Seeing a minibinder's interface through its mutants

An arginine on a loop was the most distinctive residue of this site, hydrogen-bonded to the binder's backbone and lying near a cluster of hydrophobic side chains on the neighboring strands. It belonged to the target, a Bacteroidota protein containing a translation elongation factor EFTu/EF1A C-terminal domain. The binder was a helical miniprotein of 85 residues.

Target sequence: MVNDLIIIKASLSMKKTEDGGRKSGFLSGYRPSHVFEMPTDLSNLKTYIGDIQFEGQELFYPGETKIVTVRFLRHPAIEKHIRVGQKWFINEGAITLGTGEILEVLT

Starting binder: DKKERKKFLSRIAEAFKGAKSIRDLSFEATAYLSHFLNDHPELRRIFWKRVNALSPNLSAAIYDGSFEGYSMAAIAAAVEELLKQ

Backbone model:
Amino acid sequence: MVNDLIIIKASLSMKKTEDGGRKSGFLSGYRPSHVFEMPTDLSNLKTYIGDIQFEGQELFYPGETKIVTVRFLRHPAIEKHIRVGQKWFINEGAITLGTGEILEVLT
Amino acid sequence: DKKERKKFLSRIAEAFKGAKSIRDLSFEATAYLSHFLNDHPELRRIFWKRVNALSPNLSAAIYDGSFEGYSMAAIAAAVEELLKQ
Repeated sequence: MVNDLIIIKASLSMKKTEDGGRKSGFLSGYRPSHVFEMPTDLSNLKTYIGDIQFEGQELFYPGETKIVTVRFLRHPAIEKHIRVGQKWFINEGAITLGTGEILEVLT
Repeated sequence: DKKERKKFLSRIAEAFKGAKSIRDLSFEATAYLSHFLNDHPELRRIFWKRVNALSPNLSAAIYDGSFEGYSMAAIAAAVEELLKQ
């Protein structure tokens, strides 16, 4: 089998800029780091690239919450977290910019 | 093995050199690099140190540790730095 993707539907909430979030919005296809486990020592932080897809040409602004589709490459360390109700973090590096909650596992 | 690692990193460096933005790269290529860096923390440290030296004043859309908003040339140069290891 050659299907290497995990695809989920999720509710994604991005921090407001004044709360430490991004200074600008992002377009569909944004590929931030995704964090499922937040370690005490950030040198142990593991992040996974996943692209965030939503309909339209509009920006997803800091402070908004939207239903999105997220794609990950299949990996055992990700798979163990992929279930309805799982919450996780949207990061750029060690800086958390938002959170997601899995609503549906599509693959 | 070090020979396969060099082949992988060389292909990734060439892909980033040819791209004008992260959108010119396949999602898989960016994800494979991310997974590689996760599996090699010492190389991850070297990589991000080099990226940040080459792209120190990125726009407001960019925060550390993601490929978003960084120069594709800076990422390519950072991958090439890993080849020296």

All structures and all effects on binding were computed, not measured. Every mutation was made in the binder, and each mutant was built on and compared with the parent, meaning the best design up to that point.

D64E lengthened a loop aspartate whose backbone was hydrogen-bonded to the backbone of target Gly93. Predicted affinity was essentially unaltered, and the parent was kept. Glu64 made the same bond, which plausibly explains why the extra methylene mattered little. Elsewhere, binder Ser26 gained a backbone hydrogen bond to target Arg31, while binder Asn38 stopped resting against target Lys46.

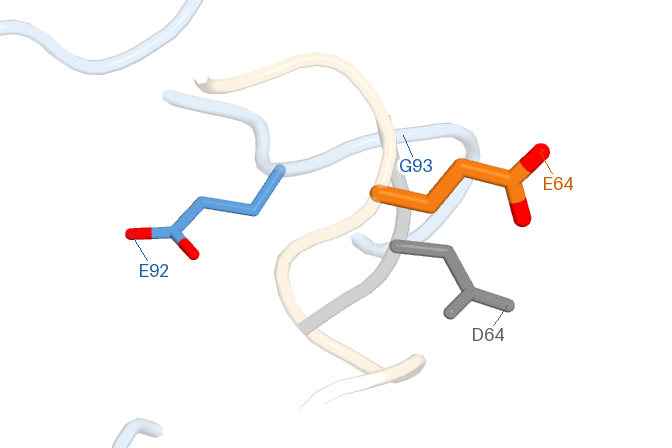
D64E is shown with the old side chain in gray, the new one in orange, and target Glu92 and Gly93 in blue. Here and below, any dashes link polar atoms that lie close in one sampled model; only those that persist from model to model count as bonds in the text.

R44I replaced an arginine in helix 3 that hydrogen-bonded to the backbone of target Ser43 and Leu45. The mutant was predicted to lose affinity. It could not be placed reliably on the target, but isoleucine has neither arginine's reach nor its side-chain donors, so the loss of those bonds is a likely cause.

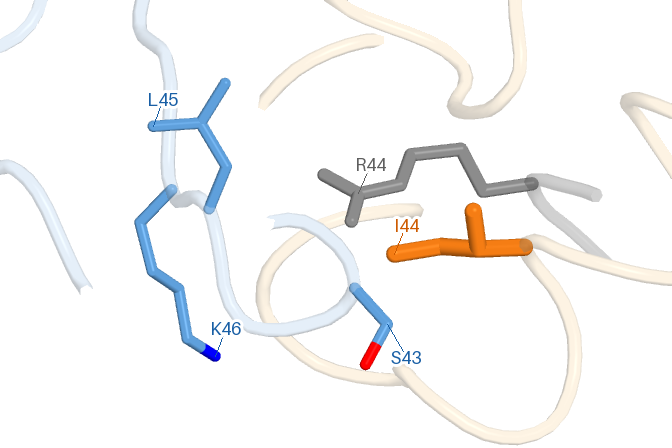
R44I is shown with target Ser43, Leu45 and Lys46.

R23N removed a positive charge from a binder loop, where it sat close to the similarly charged target Arg31. Modelled binding went down, and no dependable complex emerged. Relieving a charge repulsion would ordinarily help, so the contacts do not explain this result.

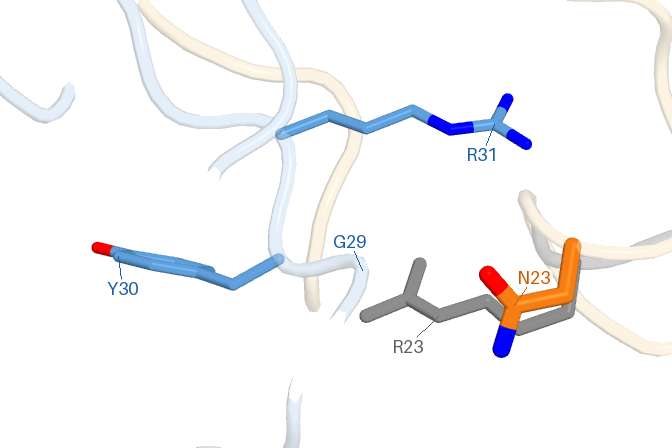
R23N is overlaid on the parent's pose beside target Gly29, Tyr30 and Arg31.

A31F put a phenyl ring on helix 2, where the binder's small Ala31 lay against target Leu73. Predicted recognition of the target was poorer than in the parent. The mutant's docking was uncertain. Perhaps the helix sat too close to the target to accommodate much more than a methyl group.

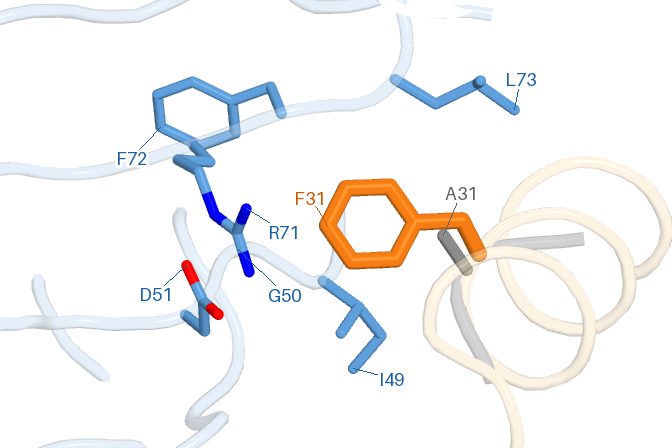
A31F is shown among target Ile49, Gly50, Asp51, Arg71, Phe72 and Leu73.

L25A trimmed a loop leucine that hydrogen-bonded through its backbone to target Arg31. The computed effect on binding was unfavorable, with no well-defined binding mode. Alanine offers the same backbone groups, so the larger side chain may have helped hold the loop in shape.

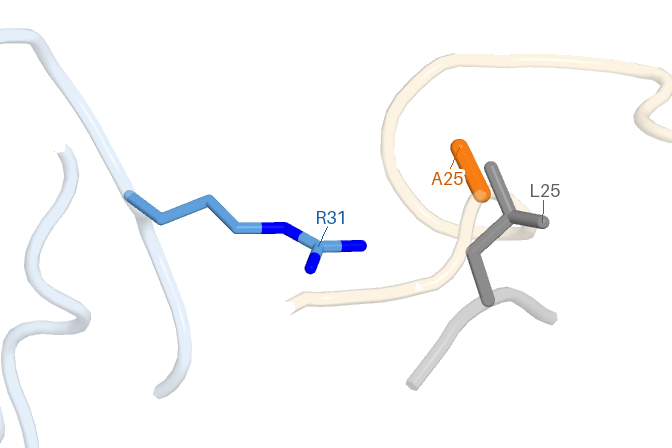
L25A is shown next to target Arg31.

Y63P+E68D changed two loop residues. Binder Tyr63 had no consistent target contact, whereas Glu68 lay against target Tyr30 and Arg31 and hydrogen-bonded to the latter's backbone. Relative to the parent, the predicted outcome was a loss, and the bound arrangement was unresolved. Aspartate may have been too short, or proline may have distorted the loop, but the pair did not separate these possibilities.

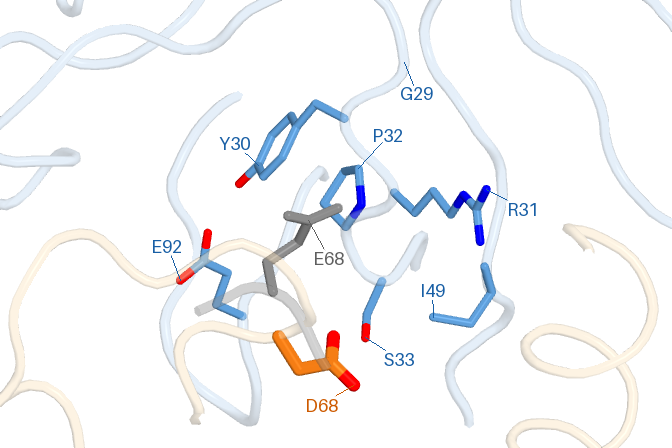
E68D, from Y63P+E68D, is overlaid on the parent's pose near target Tyr30, Arg31, Pro32 and Ser33.

A31E returned to the binder alanine facing target Leu73, this time with an acidic side chain. Predicted affinity was compromised, and no trustworthy placement was found. Glutamate is both larger and charged, and burying a carboxylate against a leucine would probably be costly.

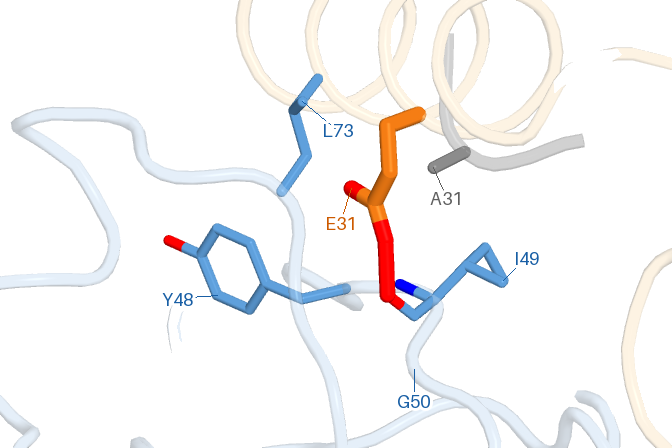
A31E is shown with target Tyr48, Ile49, Gly50 and Leu73.

E28F exchanged a helix 2 glutamate, which only grazed target Leu5 and Leu73, for an aromatic residue. This mutant was expected to lose affinity, and its position on the target remained unclear. Phenylalanine seems a natural partner for leucines, so the parent's contacts offer no clear explanation.

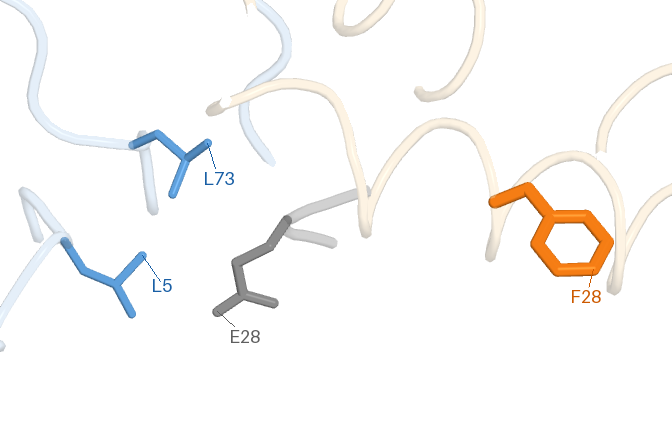
E28F is overlaid on the parent's pose beside target Leu5 and Leu73.

A31Y placed a phenol ring where the binder's alanine met target Leu73. Computed binding fell, without a convincing complex to inspect. Phenylalanine, glutamate and tyrosine had now all fared worse than alanine despite their differing polarity, which points to size as the shared problem.

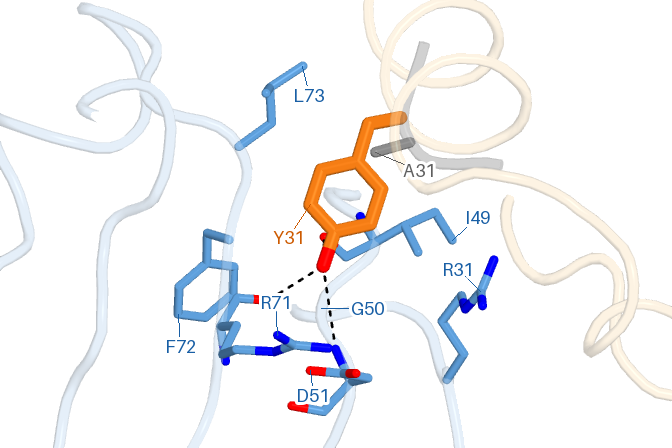
A31Y is shown with target Arg31, Ile49, Gly50, Asp51, Arg71, Phe72 and Leu73.

N38G+E68D removed the side chain of binder Asn38, which touched target Lys46 and hydrogen-bonded to the backbone of target Thr47, and shortened the glutamate beside target Tyr30 and Arg31. Modelled recognition was poorer than in the parent, and the binder found no clear seat. Glycine cannot make asparagine's side-chain bond and tends to loosen helices. E68D had now appeared in two losing pairs, but it was never tested alone.

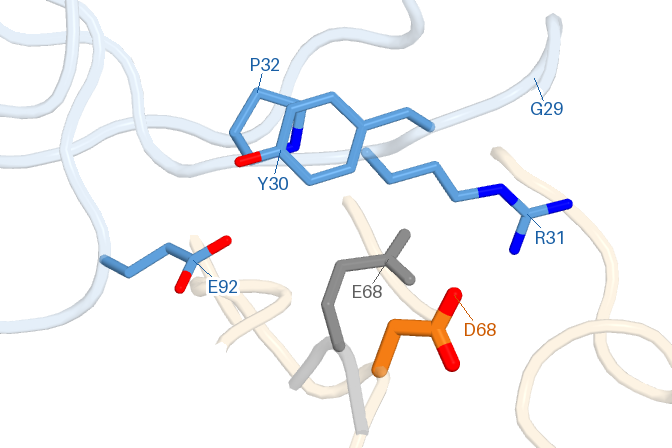
E68D, from N38G+E68D, is shown with target Gly29, Tyr30, Arg31, Pro32 and Glu92.

L25V+S26P altered the loop leading into helix 2. Binder Leu25 made a backbone hydrogen bond to target Arg31, and Ser26 just brushed the same residue. The predicted effect was favorable, and this mutant became the parent. Val25 kept the bond and Pro26 remained a glancing contact, so new contacts do not explain the gain. Proline may have stiffened the loop while valine retained bulk that alanine lacked, though neither mutation can be credited alone.

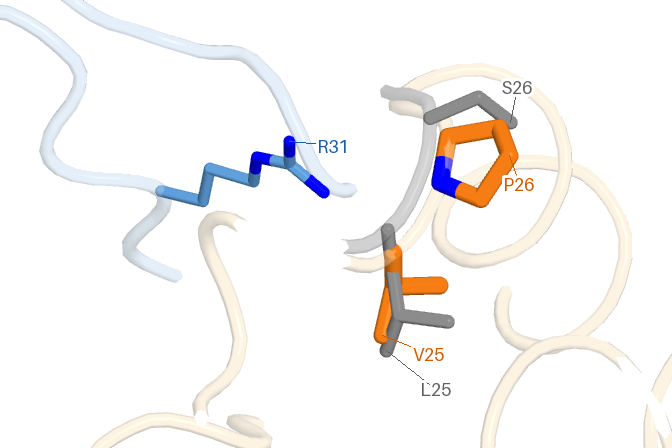
L25V+S26P is shown beside target Arg31.

Y32R replaced a helix 2 tyrosine that rested on target Leu73. Against the parent, the computed outcome was a gain, and the mutation was carried forward. Binder Arg32 still leaned on that leucine, and the side chain of binder Asp64 acquired a hydrogen bond to the backbone of target Gly93. Arginine's hydrocarbon stem can pack against leucine, and its charge may have suited nearby target Asp4, although no salt bridge was seen.

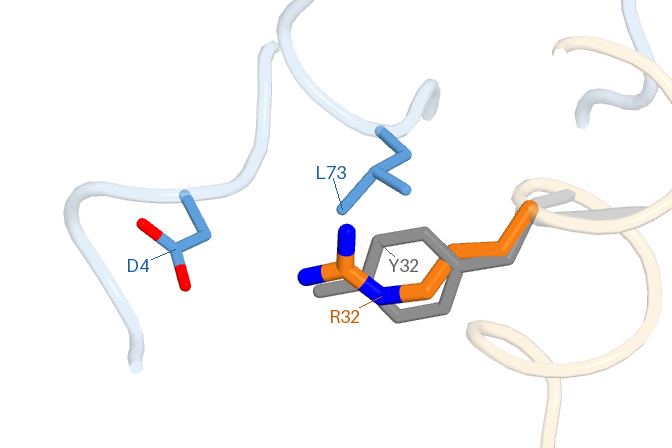
Y32R is shown with target Asp4 and Leu73.

S66Q enlarged a loop serine that lay against target Glu92. Predicted affinity was reduced. Gln66 kept that contact, but binder Asp64 lost its bond to the backbone of target Gly93. The longer side chain may have nudged the loop into a less comfortable fit.

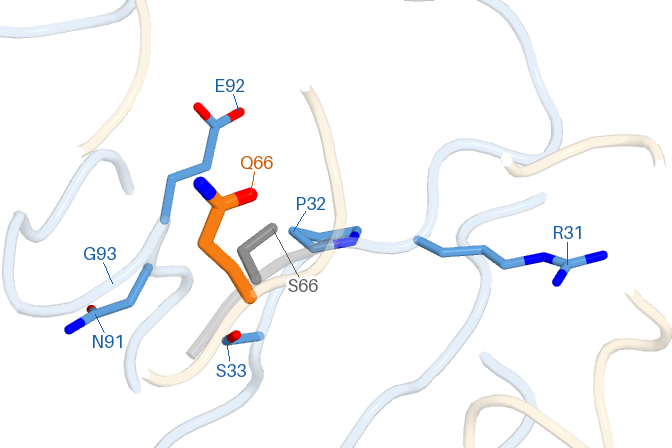
S66Q is shown with target Arg31, Pro32, Ser33, Asn91, Glu92 and Gly93.

F27I+G65S changed both helix 2 and a loop. Binder Phe27 nestled among target Leu5, Arg31, Ile49, Gly50, Asp51, Arg71 and Phe72, while the Gly65 backbone hydrogen-bonded to target Ser33. The mutant was predicted to lose affinity. Ile27 reached only target Arg31, Gly50 and Asp51, and Ser65 switched to touching and hydrogen-bonding to target Thr47. Binder Ile22 also lost its backbone bond to target Arg31. Losing the ring's broad packing is a plausible cause, though the serine may have contributed.

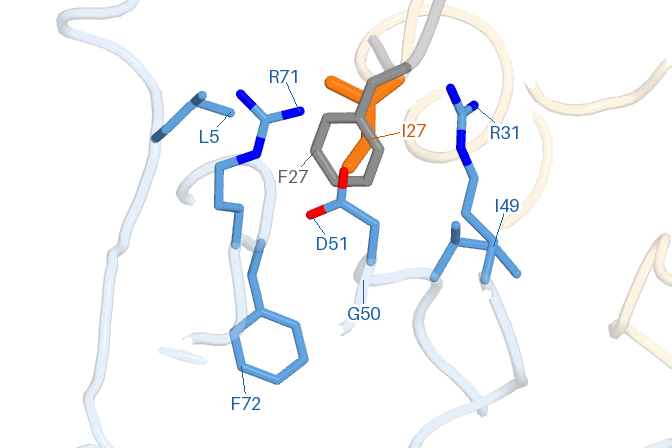
F27I is shown among target Leu5, Arg31, Ile49, Gly50, Asp51, Arg71 and Phe72.

R32W put an indole in place of the binder arginine lying on target Leu73. Modelled binding dropped. Despite its size, Trp32 hardly reached the leucine. Binder Asp64 also lost its bond to target Gly93, and binder Ser66 its contact with target Glu92. Together with Y32R, this suggests that a flexible, positive side chain suited the position better than a rigid aromatic one.

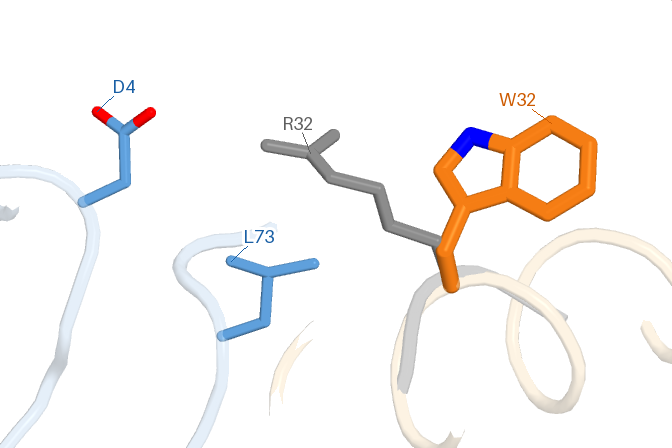
R32W is shown with target Asp4 and Leu73.

T30V+N38D changed two polar residues on helix 2. Binder Thr30 hydrogen-bonded to target Arg31. Binder Asn38 lay against target Lys46, bonded to it through its own backbone, and used its side chain to bond to the backbone of target Thr47. Predicted recognition was far poorer than in the parent, and no reliable complex was obtained. Both replacements keep roughly the same shape, but valine lacks the hydroxyl and aspartate lacks the amide donor, so either or both could have broken a useful hydrogen bond.

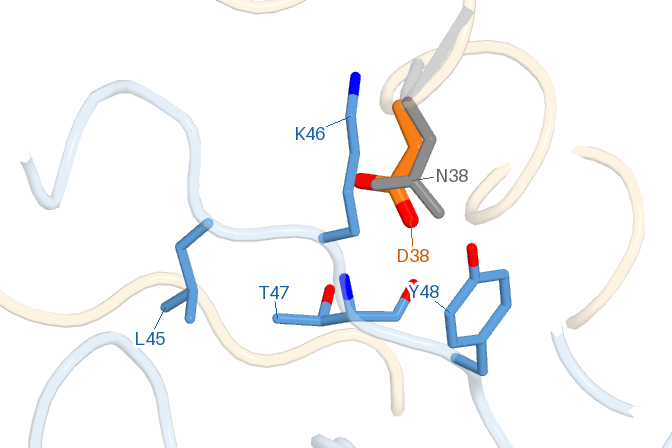
N38D, from T30V+N38D, is overlaid on the parent's pose beside target Leu45, Lys46, Thr47 and Tyr48.

D64G removed the loop side chain that touched target Gly93 and hydrogen-bonded to its backbone. The computed effect on binding was favorable, and the mutation was kept. The Gly64 backbone now bonded to target Ser33 and Thr47, while binder Gly65 gave up its bond to target Ser33 and binder Ser66 no longer packed against target Glu92. Glycine's flexibility probably allowed a loop shape that was less accessible to aspartate or glutamate.

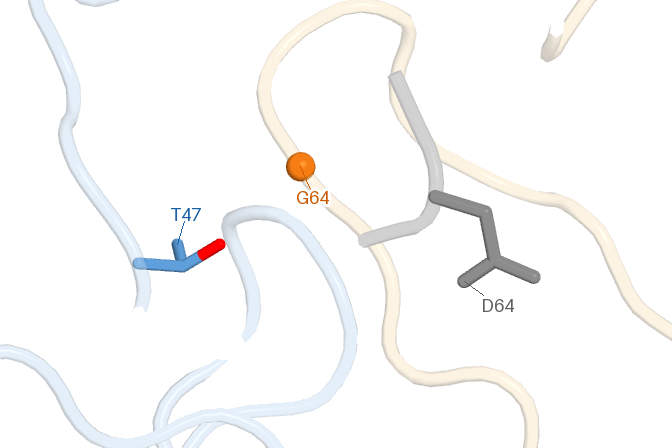
D64G is shown near target Thr47, with the previous binder overlaid on the new pose.

The best design overall was therefore L25V+S26P+Y32R+D64G. It ranked far above the start in predicted binding, and its interface was modelled with confidence.

Final binder: DKKERKKFLSRIAEAFKGAKSIRDVPFEATARLSHFLNDHPELRRIFWKRVNALSPNLSAAIYGGSFEGYSMAAIAAAVEELLKQ

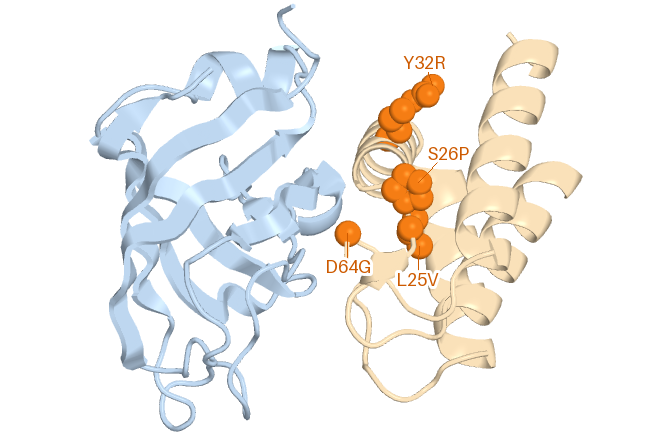
The final complex is shown with the target in pale blue, the binder in pale orange, and the side chains that differ from the start as orange spheres.

Against this target, the predictions favored a helix laid closely across the strands. On the binder, that meant a broad aromatic ring at Phe27, a very small side chain at Ala31 and a flexible, positive one at Arg32, the latter two facing target Leu73. Binder His35 and Phe67 added packing, though neither was varied. Around this core, the favored design had polar side chains able to reach the target's backbone: Asn38 to target Thr47, Arg44 to target Ser43 and Leu45, and Glu68 to target Arg31. The evidence for binder Phe27, Thr30, Asn38 and Glu68 came only from paired mutations.

In the binder's loops, the predictions favored keeping Arg23, pairing Val25 with Pro26 beside target Arg31, and using glycine at position 64 with a small serine at 66. They disfavored bulk at 31, aromatic rings at 28 and 32, alanine at 25, and mutants that stripped hydrogen-bonding groups from the helices. Extra hydrophobic surface was not rewarded merely because a target leucine lay nearby.